Student: The target is the putative N-acetyltransferase YafP from Gammaproteobacteria.

Target sequence: MKIRTLTPQDLDAASTVCLAAFHHSVAPMLCAEGIATFQSVAAPEAFRERMNKDTTMLVAEADGEVFGVAELREGHHLSMLFVRPDKQEQGIGRALLEELLNHAGSDTVTVKASLTSVSAYENYGFEITGEVGQSAGLTYQPMELVIL

Starting minibinder: GLSPEEREERREEAIRYFRILVQRLIVDVFAQQRRLAAGGRTGFSLAELDAILDLLREMKADVKAGRLDVEESIRFVAALHARVQ

This is the structural model for those sequences.
Amino acid sequence: MKIRTLTPQDLDAASTVCLAAFHHSVAPMLCAEGIATFQSVAAPEAFRERMNKDTTMLVAEADGEVFGVAELREGHHLSMLFVRPDKQEQGIGRALLEELLNHAGSDTVTVKASLTSVSAYENYGFEITGEVGQSAGLTYQPMELVIL
Amino acid sequence: GLSPEEREERREEAIRYFRILVQRLIVDVFAQQRRLAAGGRTGFSLAELDAILDLLREMKADVKAGRLDVEESIRFVAALHARVQ
């Protein structure tokens, strides 16, 4: 397994991984608006647009096959962390996060966690920082990780 | 031996690994601080836990700057983590 920077050749694979993971774990708990919102932010074109901004994007892959995607916005906000469903529970999410933290430019990293991912983020060292919220149909738990 | 480029690549990989180990340790240090704040017990006082965090912050800077050997620092952090658990 190799973790590396996402390239334009990865856009379709990254989108597929994120959508598969989202539909596996999160989508059953959301309304149609939330599903449409995530489909929009996970589209290949949306990934391409964010590549032109202050966004760190990593993929986990083996033999050219992408099975994990992570995104850190502006050095402090974890905006994506997805592992293909058949590769979950193998430490890939933790490995992606740990590598992404080497790119942090702040003493803290924030996330808007899906409700099904809160316990995973707690295991990574994140703590809950606010009340459950909703934005554009997506339900989230604000959390943060302190780094040194 | 290794070329200058290979030595630098190995050093950079070791620094990334060192940072991961440090992060894992500070997660457990924060957990112990929270346990103490909730009235629980740990093997360290709050002052000792704060001193560990200050040391780790200094070690990260010193390893990055080349003032500390990264391999020795990896061994030190691993040994310290075993005591903190």

Tutor: All structures and effects on binding here are computed estimates, untested by experiment.

Student: In the first trial, does Lys60Tyr make the starting design bind more strongly?

Tutor: No, predicted binding weakens greatly. Binder Lys60, in helix 2, lies against target Leu148 and hydrogen-bonds to its backbone. With tyrosine, no reliable binding arrangement emerges, perhaps because a rigid ring cannot replace that flexible, charged donor. The starting design remains our baseline.

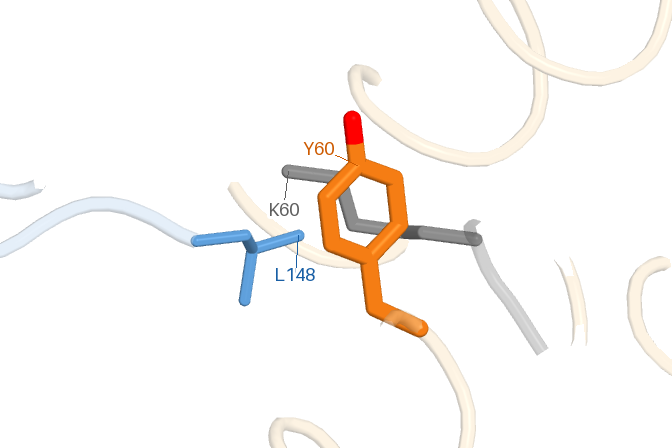
Lys60Tyr beside target Leu148, with the old side chain gray, the new one orange and the target blue. Only one of the repeated predictions is pictured each time, with dashes for its possible hydrogen bonds; only those that persist from model to model count as bonds in the text.

Student: What's the verdict on Ala78Arg?

Tutor: Neutral, with predicted binding about unchanged. Neither residue makes lasting contact with the target from this spot in helix 3, so the baseline stays.

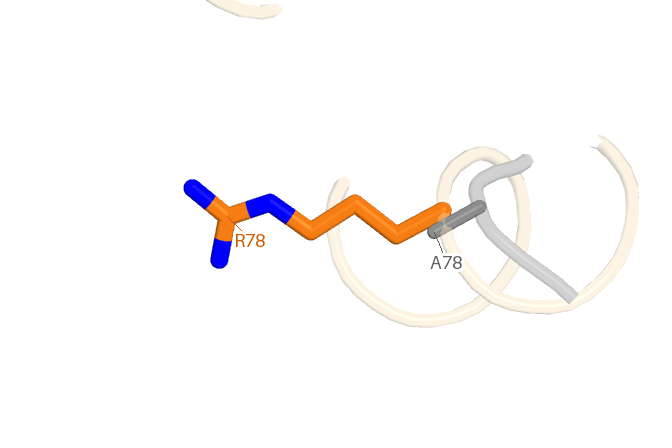
Ala78Arg, with no target residue close enough to draw.

Student: How does Ala79Glu affect recognition of the target?

Tutor: Modelled recognition looks essentially the same. This neighbouring position engages the target with neither alanine nor glutamate, and the mutation is dropped.

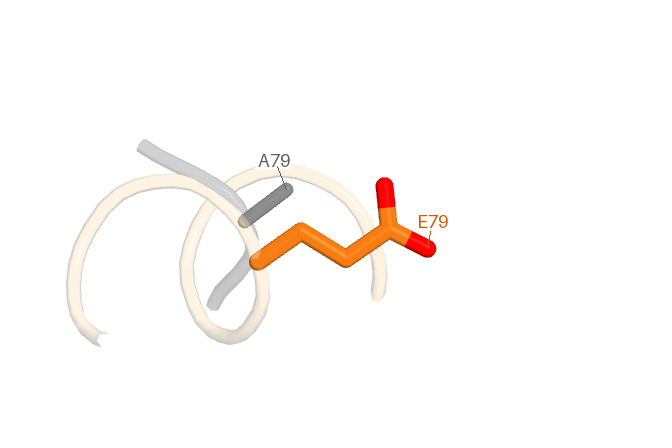
Ala79Glu, with no target residue nearby.

Student: Is Pro4Arg harmful or helpful to the complex?

Tutor: Neither; the prediction is roughly neutral. At the start of binder helix 1, neither side chain has a steady target partner. Proline stays.

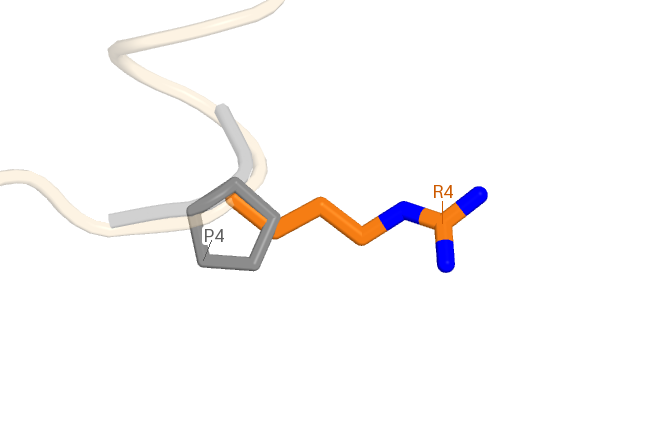
Pro4Arg, with no target residue in range.

Student: Could you say whether Arg57Gln is favourable for binding?

Tutor: It is predicted to be very unfavourable. Binder Arg57, in helix 2, rests against target Leu148, and with glutamine the binder cannot be placed confidently. Arginine's length or positive charge may matter here, so it stays.

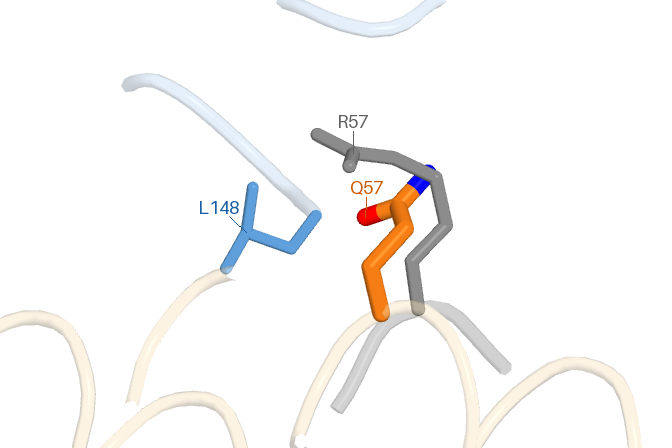
Arg57Gln beside target Leu148.

Student: True or false: Ile26Ala+Ala78Arg would boost affinity.

Tutor: True, predicted affinity rises sharply. In binder helix 1, Ala26 touches target Leu148 as isoleucine does. Binder Leu56 now meets Leu148 too, and binder Gln23 gains a hydrogen bond to that residue's backbone while losing contact with target Leu101.

Arg78 still has no steady partner and is neutral alone, so Ile26Ala is the likely cause. The smaller side chain may let the end of the target chain settle between the binder's helices. Both mutations enter the new baseline.

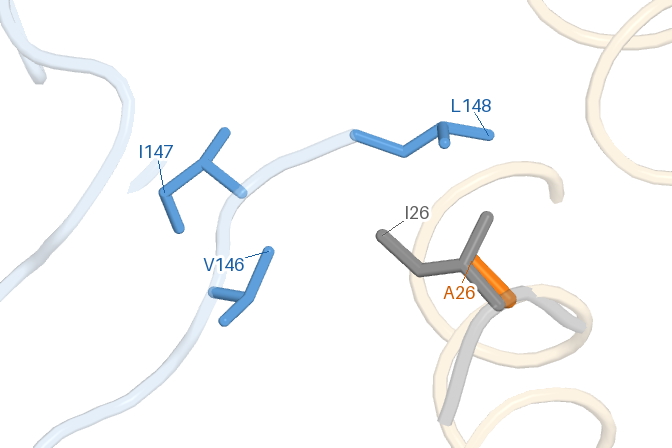
Ile26Ala beside target Val146, Ile147 and Leu148.

Student: Does Arg19Leu+Arg24Tyr bring stronger binding than this baseline?

Tutor: No, computed binding is much weaker. In helix 1, binder Arg19 only grazes target Asn102, and leucine loses that touch. Binder Tyr24 still lies against target Glu98, but a hydrogen bond replaces arginine's salt bridge. Losing the charge pair is a plausible cost, though the two mutations cannot be separated. Neither is kept.

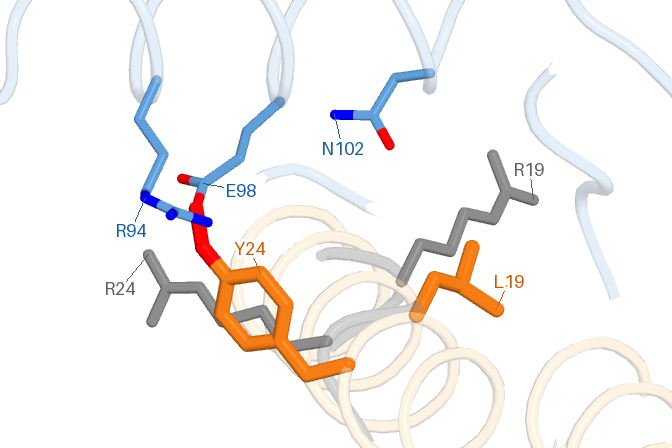
Arg19Leu+Arg24Tyr with target Arg94, Glu98 and Asn102.

Student: What's the verdict on Arg16His+Gln23Val?

Tutor: Unfavourable, with far weaker binding expected. In the baseline's helix 1, Arg16 forms a salt bridge with target Glu99, while Gln23 touches target Ile147 and hydrogen-bonds to the backbone of Val146 and Leu148. The mutant has no dependable placement. Histidine is mostly uncharged and valine's side chain cannot hydrogen-bond, so either could be responsible. The baseline stands.

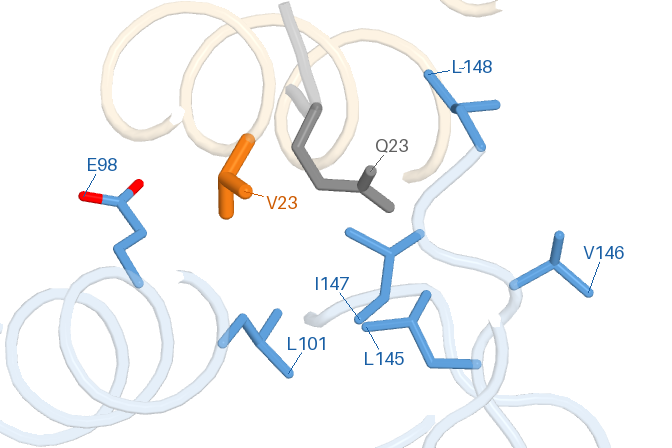
Gln23Val with target Glu98, Leu101 and Leu145 through Leu148.

Student: What does Arg34Val+Arg57Lys do to recognition?

Tutor: Predicted recognition suffers. Binder Arg34, in helix 1, forms a salt bridge with target Glu127, which the short, uncharged valine hardly reaches. Binder Lys57 preserves the contact with target Leu148. That suggests the lost bridge is to blame, although neither mutation is tested alone. Both are discarded.

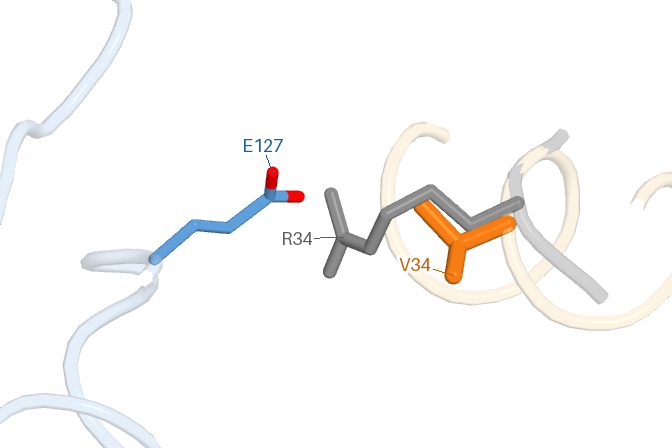
Arg34Val beside target Glu127.

Student: Is Gln23Ile harmful or helpful?

Tutor: Very harmful in the prediction, and the binder's position becomes uncertain. Isoleucine has no amide to reproduce glutamine's hydrogen bonds to target Val146 and Leu148. Those residues are hydrophobic, but their backbone is polar, which probably explains the preference. Glutamine stays.

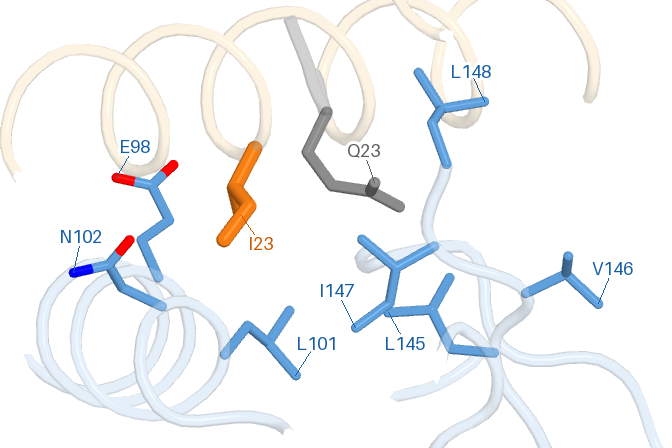
Gln23Ile with target Glu98, Leu101, Asn102 and Leu145 through Leu148.

Student: Is Gln23Val+Arg34His a favourable change?

Tutor: No, it is modelled as strongly unfavourable, with no trustworthy arrangement of the complex. It removes both the amide that bonds to the target backbone and the arginine that pairs with target Glu127. Their shares of the damage are unknown, and the baseline holds.

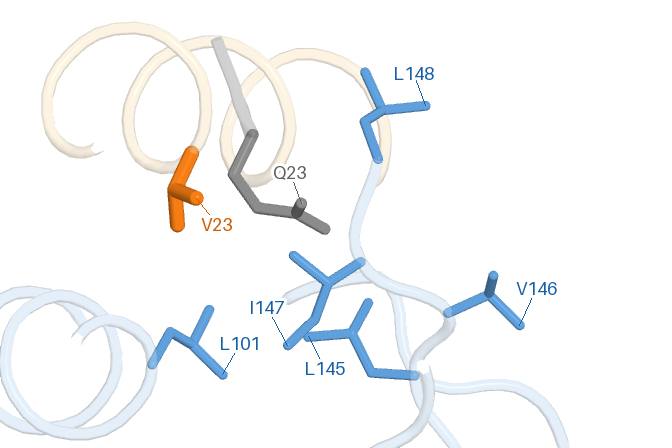
Gln23Val with target Leu101 and Leu145 through Leu148.

Student: True or false: Leu21Val+Gly43Pro would raise affinity.

Tutor: False; expected affinity stays about level. Binder positions 21, in helix 1, and 43, in a loop, have no consistent target contact before or after. Binder Phe30 picks up a contact with target Leu148 without evident benefit, so neither mutation is retained.

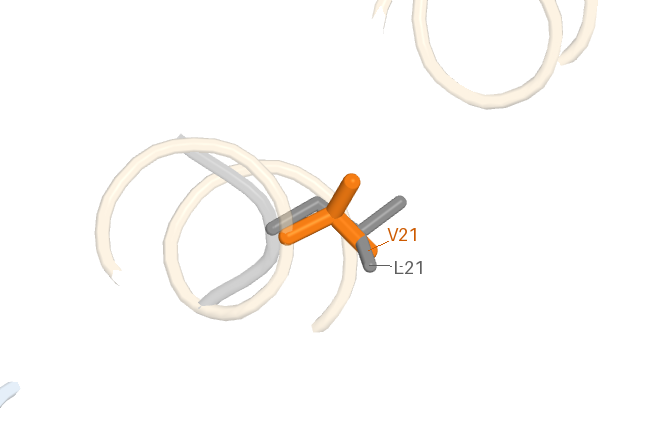
Leu21Val, with no target residue close enough to show.

Student: Does Gln23Glu strengthen binding over the baseline?

Tutor: No, predicted binding falls steeply. Glutamate keeps the contact with target Ile147 and the backbone hydrogen bond to Leu148, but loses the one to Val146. Glutamine's amide both donates and accepts hydrogen bonds, whereas the similarly shaped carboxylate only accepts. The missing donor, the added charge or both probably explain the loss. Glutamine remains.

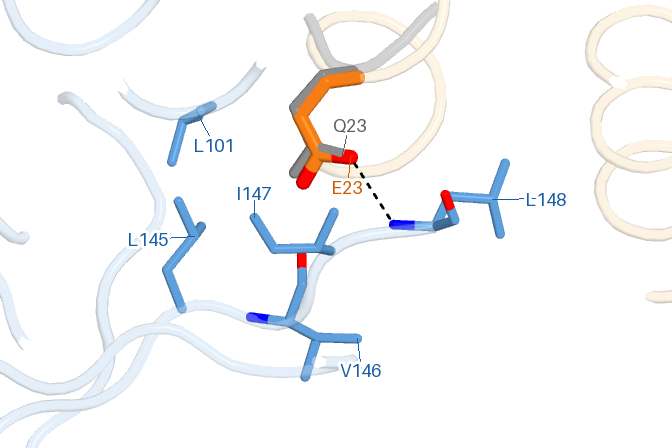
Gln23Glu with target Leu101 and Leu145 through Leu148.

Student: What's the verdict on Leu53Val?

Tutor: Neutral, with computed binding much the same. Binder Leu53, in helix 2, sits against target Leu148, which the shorter valine merely brushes. Binder Phe30 and Lys60 gain contact with that leucine, possibly compensating. The baseline keeps Leu53.

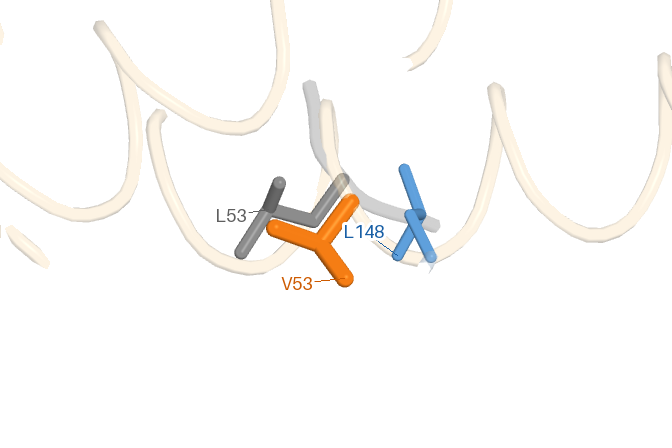
Leu53Val beside target Leu148.

Student: How does recognition respond to Gln23Met+Arg24Ser?

Tutor: It suffers badly in the prediction, which finds no convincing fit. Methionine lacks the amide that bonds to the target backbone, and serine cannot replace the salt bridge to target Glu98. Either loss could contribute, and the pair is rejected.

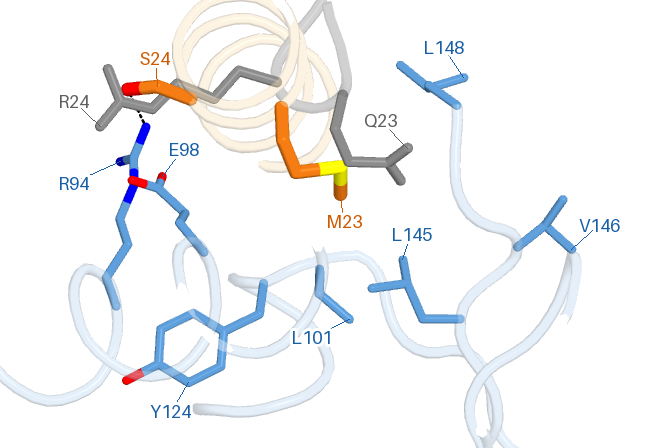
Gln23Met+Arg24Ser with target residues including Arg94, Glu98, Val146 and Leu148.

Student: Does Gln23Phe help or harm the complex?

Tutor: It is predicted to harm it greatly. The ring lies against target Glu98, Leu101 and Leu145, replacing glutamine's contact with Ile147 and its bonds to Val146 and Leu148. New packing apparently cannot make up for those backbone hydrogen bonds. The baseline is unchanged.

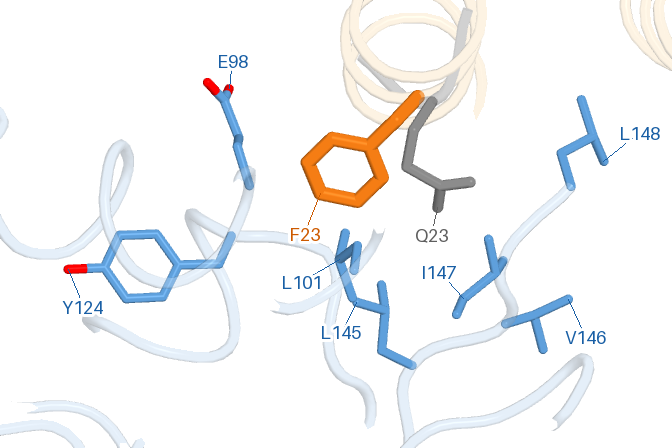
Gln23Phe with target Glu98, Leu101, Tyr124 and Leu145 through Leu148.

Student: Would Val27Asn be favourable for binding?

Tutor: Yes, predicted binding improves. Binder Val27, in helix 1, rests against target Gly125, whereas asparagine hydrogen-bonds to the backbone of target Tyr124. A small amide seems to suit this spot, where a target helix gives way to a loop. Binder Arg24 also ends up near target Arg94, a potentially repulsive pairing, but the net effect is a gain. Asn27 joins the baseline.

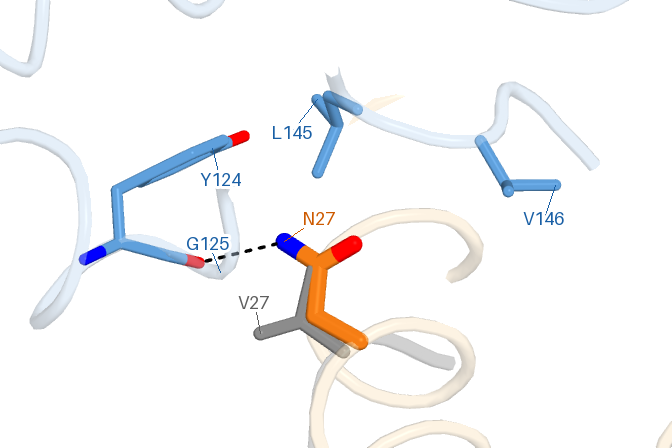
Val27Asn with target Tyr124, Gly125, Leu145 and Val146.

Student: Which design is best overall?

Tutor: The one carrying Ile26Ala+Val27Asn+Ala78Arg. It is predicted to bind far better than the starting design, with a confidently modelled interface.

Final sequence: GLSPEEREERREEAIRYFRILVQRLANDVFAQQRRLAAGGRTGFSLAELDAILDLLREMKADVKAGRLDVEESIRFVRALHARVQ

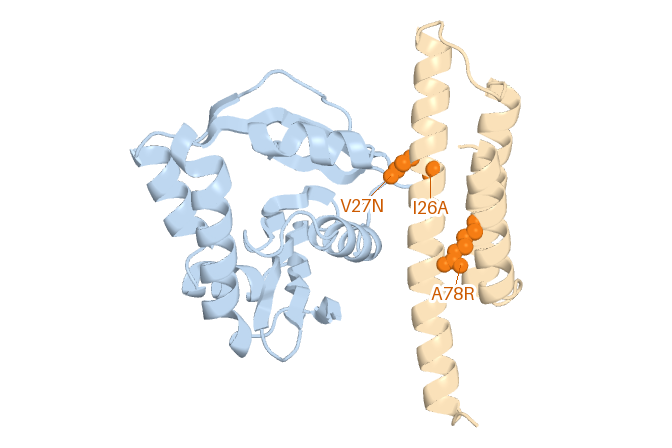
The final complex, with the target pale blue, the binder pale orange and the side chains from Ile26Ala+Val27Asn+Ala78Arg as orange spheres.

Student: What does this target want from a binder?

Tutor: The predictions favour amides that hydrogen-bond to its backbone: binder Gln23 for target Val146 and Leu148, and binder Asn27 for target Tyr124. Around target Leu148, they favour a small side chain at binder position 26, alongside Leu56 and the long, positive Arg57 and Lys60. Binder position 53 accepts leucine or valine, and binder Phe30 covers target Val146.

Binder Arg24 and Arg34 pair with target Glu98 and Glu127 and appear worth keeping, although that evidence comes from double mutations. The predictions argue against hydrophobic or acidic residues at binder position 23, glutamine at 57 and tyrosine at 60. The mutations away from the interface make little predicted difference.